# A nanobody against an Actinomycetes tautomerase-like protein

The target is a tautomerase-like protein from Actinomycetes: MPTITIDTPAPRPARRRAIAVRLTRWFADRGVDPAHVVIRFVDTGADTVFTGAVPVDALVRDADALPFASVTCCVGPDRDEWFRADLADEIAAALRVTEQTPFVHLEFRPTAPSLVYFARRGRLVRADQPGSPQKQGNQNR

The starting nanobody, numbered sequentially along its chain, is: QVQLQESGGGLVQAGGSLRLSCAVSGITVSDYFMYWYRQAPGKQRELVAIIATNGGTDYADSAKGRFTISRDNTKNTVYLQMDNLKPEDTAVYYCNALGPRRDYWGQGTQVTVSS

The two are predicted to dock like this:
Amino acid sequence: MPTITIDTPAPRPARRRAIAVRLTRWFADRGVDPAHVVIRFVDTGADTVFTGAVPVDALVRDADALPFASVTCCVGPDRDEWFRADLADEIAAALRVTEQTPFVHLEFRPTAPSLVYFARRGRLVRADQPGSPQKQGNQNR
Amino acid sequence: QVQLQESGGGLVQAGGSLRLSCAVSGITVSDYFMYWYRQAPGKQRELVAIIATNGGTDYADSAKGRFTISRDNTKNTVYLQMDNLKPEDTAVYYCNALGPRRDYWGQGTQVTVSS
């Protein structure tokens, strides 16, 4: 049940859509239901993210490059280091991180599916247990 | 065996309309995110439209206001209604079904829009 939160100066809507689709397909290829992939953009302005006591926006040198990104990845604790490394590479490619991008920070937060809740029929239910008897109806998808 | 079969492509004059169909067997279309993509010669394949499992839709900027994705669950078929066609819409159009470890593609249907 991955949640990827991307703190960066807001890309244009078409760009955000392209990134969200790319990352959703990446997870789907690895067995995740596309409906359970959450990609969130947080428009992050000047004087919001600091490294070395310097705002990261002050380090930007190339107006055409990704200026900076701070990324939080909530993924299952059973995912191994190979999965995390591959995901980090995919996120970097999706965001077009280059040598001109002065700051990128990515953090993994192991989050068990039992700790994730989704709305279903007006109630928040655990993501890892659709968990109803076989007579509940059509979901369990 | 899963099959996605596109149809409805062809030659049309600019300003015209076409309706593409994607007939699906082996899976239930409402269980999958269904997409239309297109690829013009020498270009990368690009997203055109999405219909989510719950029926919600989204469109690429180039398609908004002109194209409509829809789904008929009784016929297990996804459609792309394309109105006010332009020469730049000339491409092979592909139907795609996406689920966990499931990524099914049709063979594509050619759409050619003449001036």

All structures and effects described here are computed, not measured by experiment.

## The CDR loops

How does Y32->F/R101->G affect this binder compared with the starting design? It probably matches it, so the start remains the template, the best design so far. Binder position 32, in CDR1, makes no lasting contact either way. In CDR3, R101 lies against target R30 and G31 and hydrogen-bonds to the R30 backbone. Glycine gives these up but keeps the main-chain hydrogen bond to target A28, which suggests that this bond matters more than the arginine side chain.

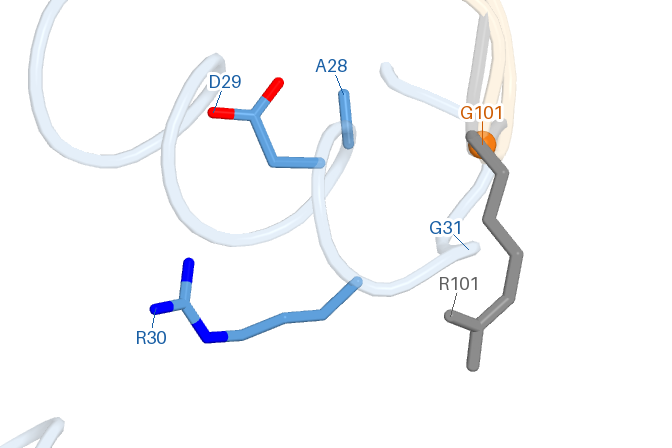
R101->G beside target A28, D29, R30 and G31, with the old side chain in gray, the new one in orange and the target in blue. These views use one predicted model apiece and draw its polar contacts as dashes; only those that persist from model to model count as bonds in the text.

Does I50->L/R102->K improve recognition of the target? Yes, predicted recognition improves, and this variant becomes the template. Binder I50, in CDR2, only grazes target V21, and L50 has no consistent contact. Position 102, in CDR3, has none as arginine or lysine. The contacts do not explain the gain, and neither edit can be credited alone.

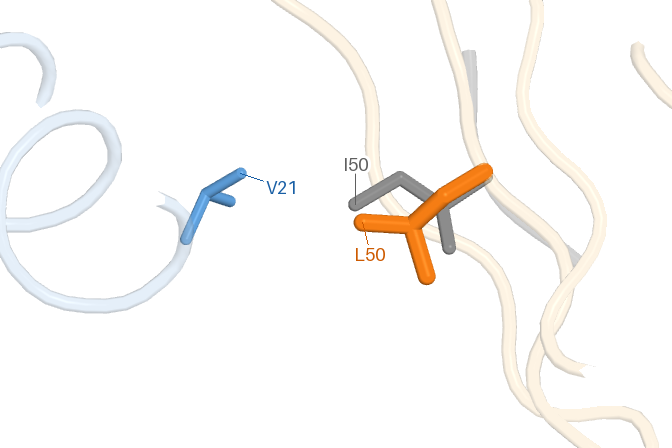
I50->L near target V21.

Can the G56->L/R101->T variant out-bind the template? No, it is predicted to fall far short, with no reliable binding pose. Binder G56, in CDR2, has no regular target contact, whereas R101 holds the target's A28 to G31 stretch. Threonine branches close to the backbone and might disturb the bond to A28, but replacing a flexible glycine could also reshape CDR2.

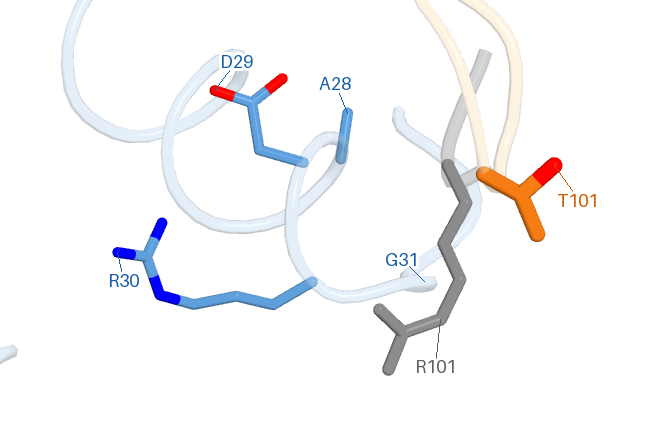
R101->T laid onto the earlier design's pose, beside target A28, D29, R30 and G31.

How would you describe the impact of N54->G/R101->T on binding? Strongly negative, most likely: the complex again cannot be modelled with confidence. Binder N54, in CDR2, has no persistent target contact to lose. Suspicion falls on T101, which this variant shares with the previous one, although it is never tried alone.

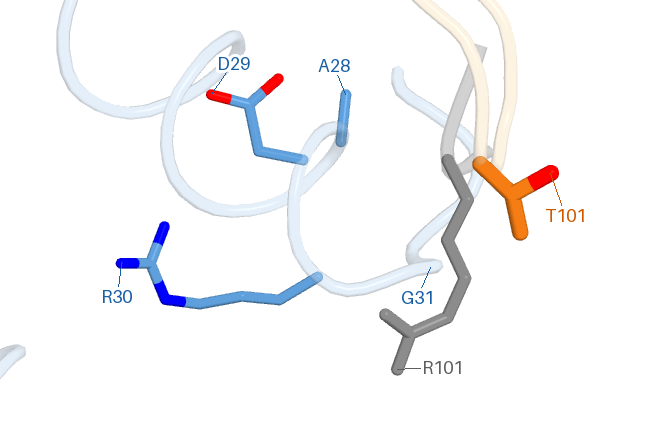
R101->T from the N54->G/R101->T variant, overlaid on the earlier pose with target A28 to G31.

## CDR3 and target residues R25 to P34

How does L98->W compare with the template? It probably performs far worse, and no dependable pose emerges. Binder L98, in CDR3, nestles against target R25, A28 and P34, where its compact hydrocarbon side chain suits the alanine, the proline ring and the nonpolar stem of the arginine. This edit comes alone, so the loss belongs to tryptophan, whose rigid double ring is presumably too large for the space.

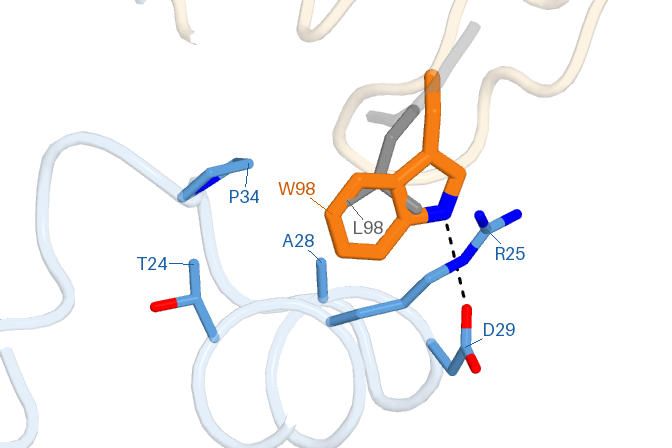
L98->W among target T24, R25, A28, D29 and P34.

Does G99->L/R101->E give better recognition? No, predicted recognition worsens sharply, leaving the binder's placement uncertain. Binder G99 just brushes target A28 and P34, so a leucine there may crowd them or strain CDR3. Glutamate replaces the positive R101, which rests on target R30 and G31, with a negative charge in a stretch that includes target D29. Either edit could be responsible.

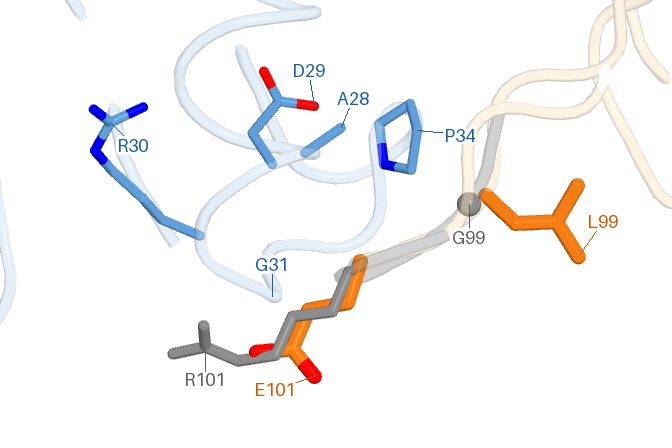
R101->E and G99->L beside target A28, D29, R30, G31 and P34.

Can Y35->I/L98->Y bind more strongly than the template? No, it is expected to be far weaker, and it finds no convincing pose. Binder Y35, in CDR1, lightly touches target V21 and R25, and isoleucine removes its ring. Tyrosine at 98 puts another large aromatic where leucine meets target R25, A28 and P34. That fits the crowding inferred for tryptophan, though the two edits cannot be separated.

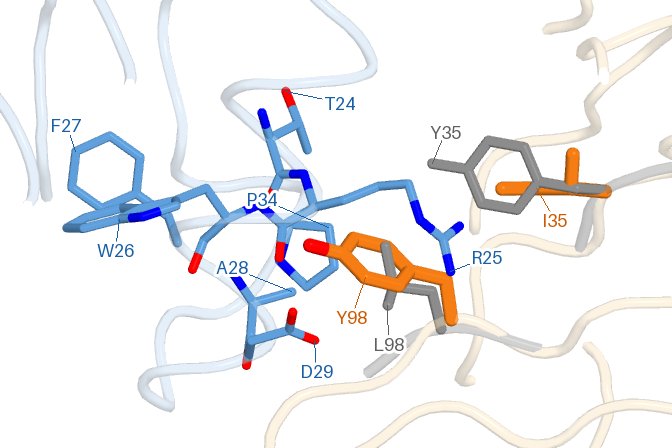
L98->Y and Y35->I laid onto the earlier pose, with target T24 to D29 and P34.

What is the impact of L98->Y/P100->V on binding? Very negative, most likely, with no trustworthy model of the complex. Tyrosine again replaces the leucine beside target R25 and A28. Binder P100 lies along the target loop of G31, V32 and D33, and its ring also restrains the CDR3 backbone. Valine keeps the nonpolar character without that restraint, which may add to any harm from Y98.

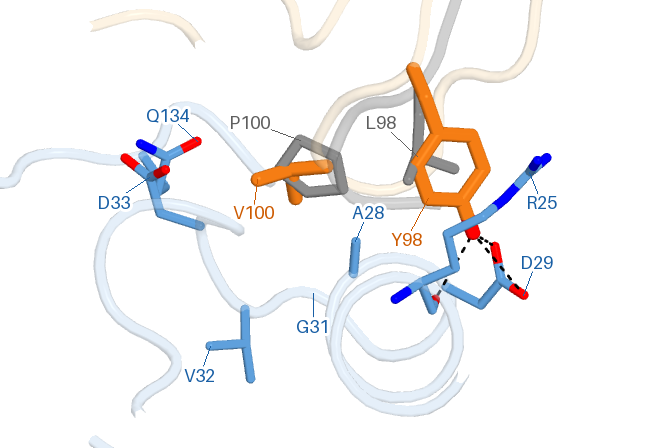
P100->V and L98->Y with target R25, A28, D29, G31, V32 and D33.

## Around target R17, V21 and R25

How does D58->N/D103->G measure up to the template? It probably underperforms. Binder D58, in CDR2, forms a salt bridge with target R17, while neutral N58 merely rests against it. Binder D103, in CDR3, forms a salt bridge with target R25 while sitting near the like-charged target D29, and glycine makes no lasting contact.

The interface also shifts. Binder Y37 gains contact with target R25, and binder L47 and L50 with target V21. Meanwhile, binder L47 and Y59 let go of target R17, and binder L98 leaves target P34. The new packing apparently does not make up for the lost salt bridges and other contacts.

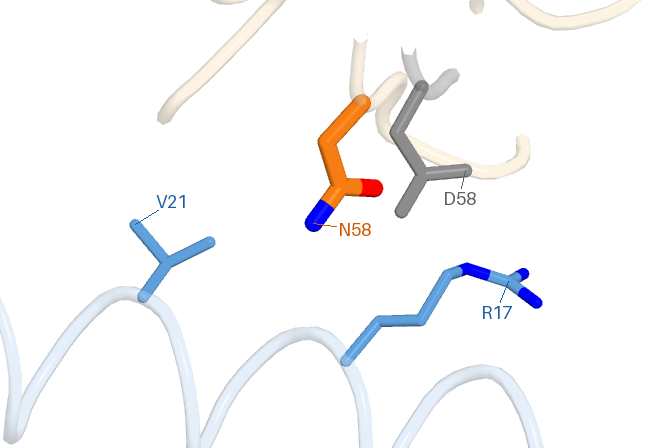
D58->N near target R17 and V21.

Does N96->W/L98->V improve recognition? No, recognition is predicted to be much worse, and the pose becomes unreliable. Binder N96, in CDR3, hydrogen-bonds to target R25. Tryptophan is far bulkier and has no side-chain oxygen to accept that bond. Valine at 98 is shorter than leucine and may not reach target R25, A28 and P34, so both edits are plausible causes.

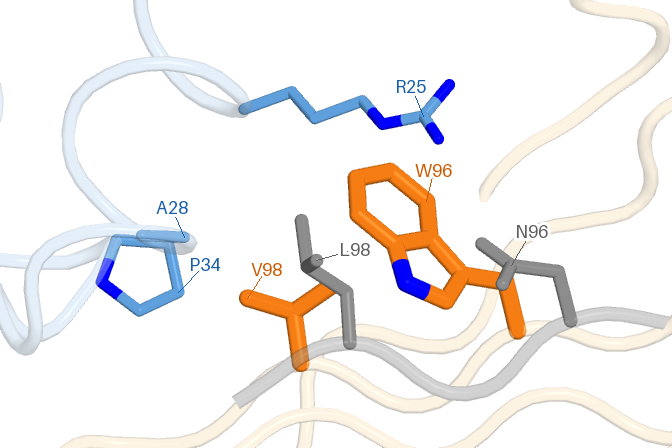
L98->V and N96->W near target R25, A28 and P34.

Can the L50->I/K102->S variant out-bind the template? No, it falls short in the prediction. Restoring binder I50 brings back the faint touch on target V21, and position 102 has no stable contact as lysine or serine. Both designs with I50 and without K102 thus trail this template, but the contacts reveal neither why nor which position matters.

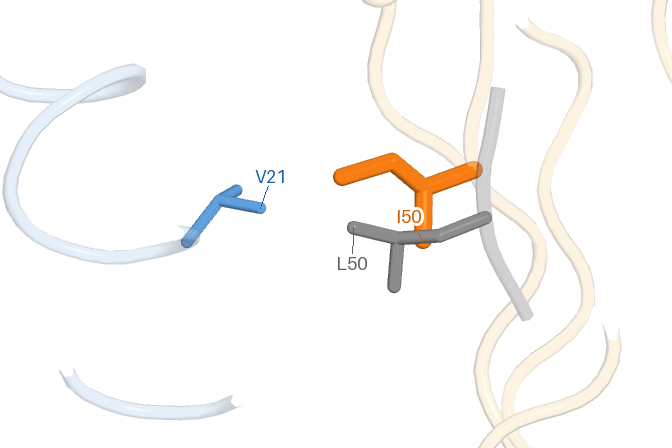
L50->I next to target V21.

How would you describe the effect of V29->A/D103->N on binding? Positive, most likely, and this variant becomes the template. Binder position 29, in CDR1, makes no regular contact before or after. At 103, asparagine trades the salt bridge with target R25 for a hydrogen bond and removes the negative charge near target D29. Keeping a polar link while easing repulsion is a reasonable explanation, although A29 in the binder may contribute indirectly.

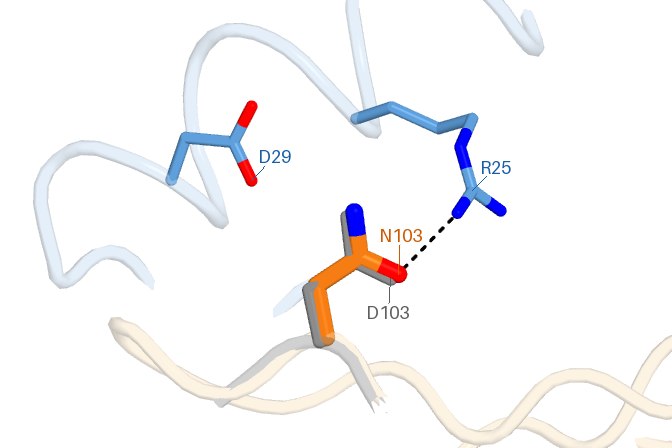
D103->N with target R25 and D29.

How does N96->F fare against the template? It probably does far worse, and its position on the target is left in doubt. Phenylalanine cannot replace the hydrogen bond from binder N96 to target R25, and it needs more room. This single edit agrees with the earlier variant containing W96, suggesting that the site needs a small polar side chain.

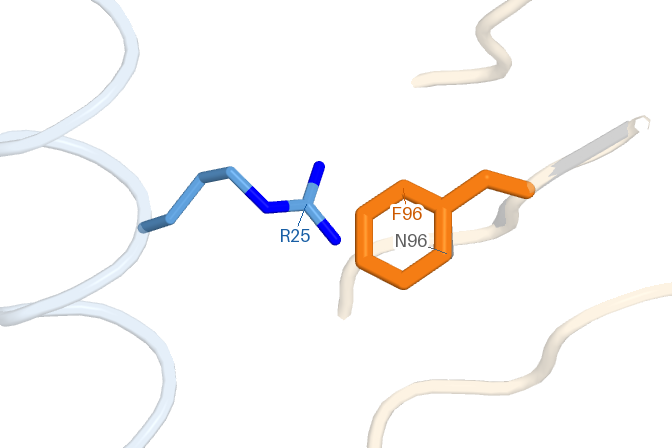
N96->F laid onto the earlier pose beside target R25.

Does Y35->R/Y59->N confer better recognition? No, modelled recognition drops steeply, with no credible pose. Binder Y35 skims target V21 and R25, so arginine would bring a positive charge toward a nonpolar valine and another arginine. Binder Y59, in CDR2, hydrogen-bonds to target R17 through its backbone, which asparagine could in principle still do. This makes R35 the likelier culprit, without proving it.

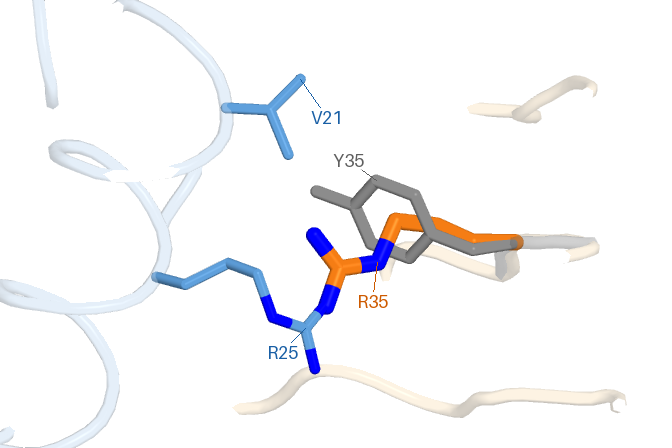
Y35->R overlaid on the earlier pose near target V21 and R25.

Can D58->S/N103->P out-bind the template? No, it is predicted to lag far behind and settles into no clear pose. Serine lacks the charge that pairs binder D58 with target R17. Proline cannot supply the side-chain hydrogen bond from binder N103 to target R25, and it may distort the base of CDR3. As with D58->N/D103->G, links to both arginines change together, so their shares are unknown.

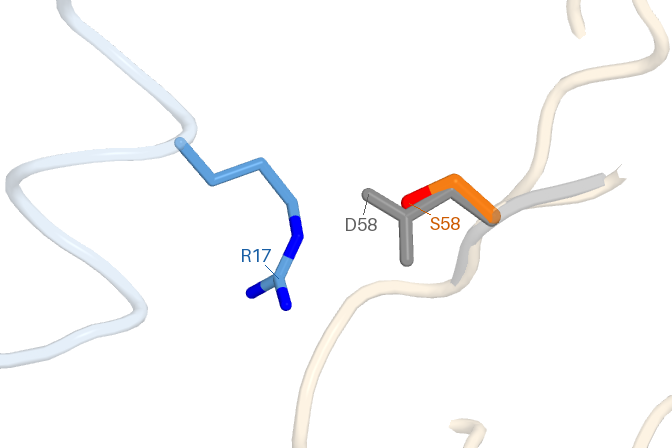
D58->S laid onto the earlier pose beside target R17.

## CDR1 and its neighbours

What impact does Y35->F have on binding? A large positive one, most likely, and this variant becomes the template. Binder F35 grazes target V21 and R25 just as tyrosine does, while binder L98 loses its contact with target P34, so the contacts do not account for the gain. The only chemical change is the loss of a hydroxyl, which may be costly to bury here. The poor variants with isoleucine or arginine at 35 are consistent with a need for the ring, though each carries a second edit.

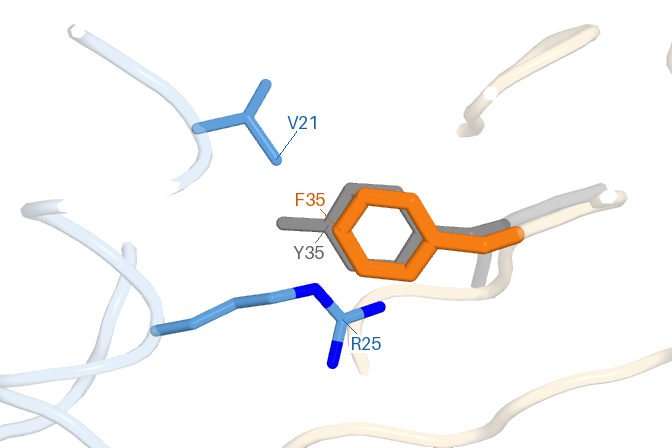
Y35->F near target V21 and R25.

How does F33->L/R101->K compare with the template? It probably underperforms, so the template stays. Binder F33, in CDR1, covers target P34 and A35, whereas the smaller leucine reaches only P34. Binder K101 keeps the main-chain bond to target A28 and the packing on R30 and G31, but loses the hydrogen bond to the R30 backbone. Binder F35 now presses on target V21 and binder L98 regains target P34, apparently without compensating. Since the variant with G101 ties with its template, the lost phenylalanine is the stronger suspect, but it is not isolated.

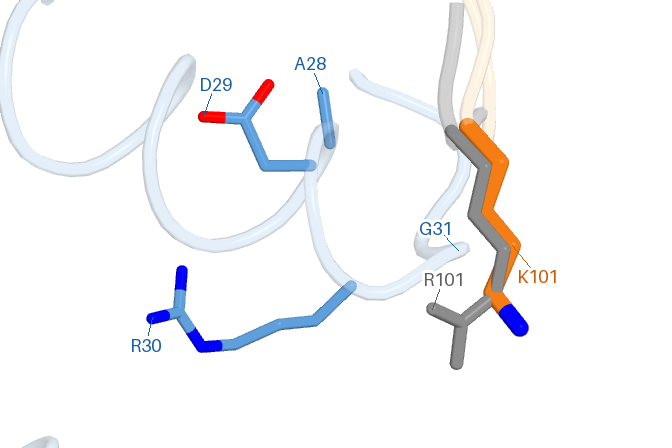
R101->K beside target A28, D29, R30 and G31.

## What the target wants from a binder

The best design carries V29->A/Y35->F/I50->L/R102->K/D103->N and is predicted, with a confident pose, to bind far better than the start: QVQLQESGGGLVQAGGSLRLSCAVSGITASDYFMFWYRQAPGKQRELVALIATNGGTDYADSAKGRFTISRDNTKNTVYLQMDNLKPEDTAVYYCNALGPRKNYWGQGTQVTVSS

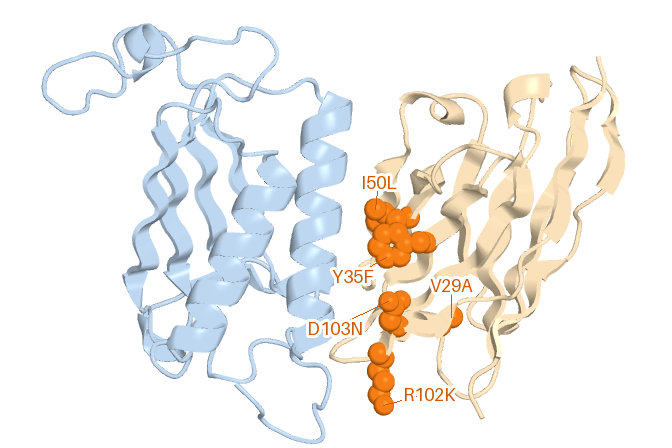
The whole final complex, with the target in pale blue, the binder in pale orange and the side chains that differ from the start as orange spheres.

The predictions favor a binder that engages two helical arginines of the target in different ways. Target R17 takes acidic partners, binder D58 and D61, supported by packing from binder L47 and a backbone hydrogen bond from binder Y59, although binder K64 leaves a like charge nearby. Target R25, with its acidic neighbour D29, appears to suit neutral hydrogen-bonding partners, which in the final model are binder N96 and Y37. Binder N103 belongs to a favored pair of edits, but its own bond to R25 is not among the final contacts.

Elsewhere, the models favor closely fitted nonpolar side chains: binder L98 against target R25 and A28, binder P100 along target G31 to P34, and binder F33 over target P34 and A35. Binder position 35 does best with phenylalanine, the clearest gain from a single edit. Position 101 supplies a main-chain bond to target A28, and arginine there adds contacts with R30 and G31, though glycine seems tolerated.

The predictions argue most directly against phenylalanine at binder position 96 and tryptophan at 98, and more broadly against aromatic bulk at either. On the weaker evidence of paired edits, they also disfavor threonine or glutamate at 101, arginine or isoleucine at 35, shrinking F33, replacing G99 or P100, and removing the charge at 58 together with the polar side chain at 103.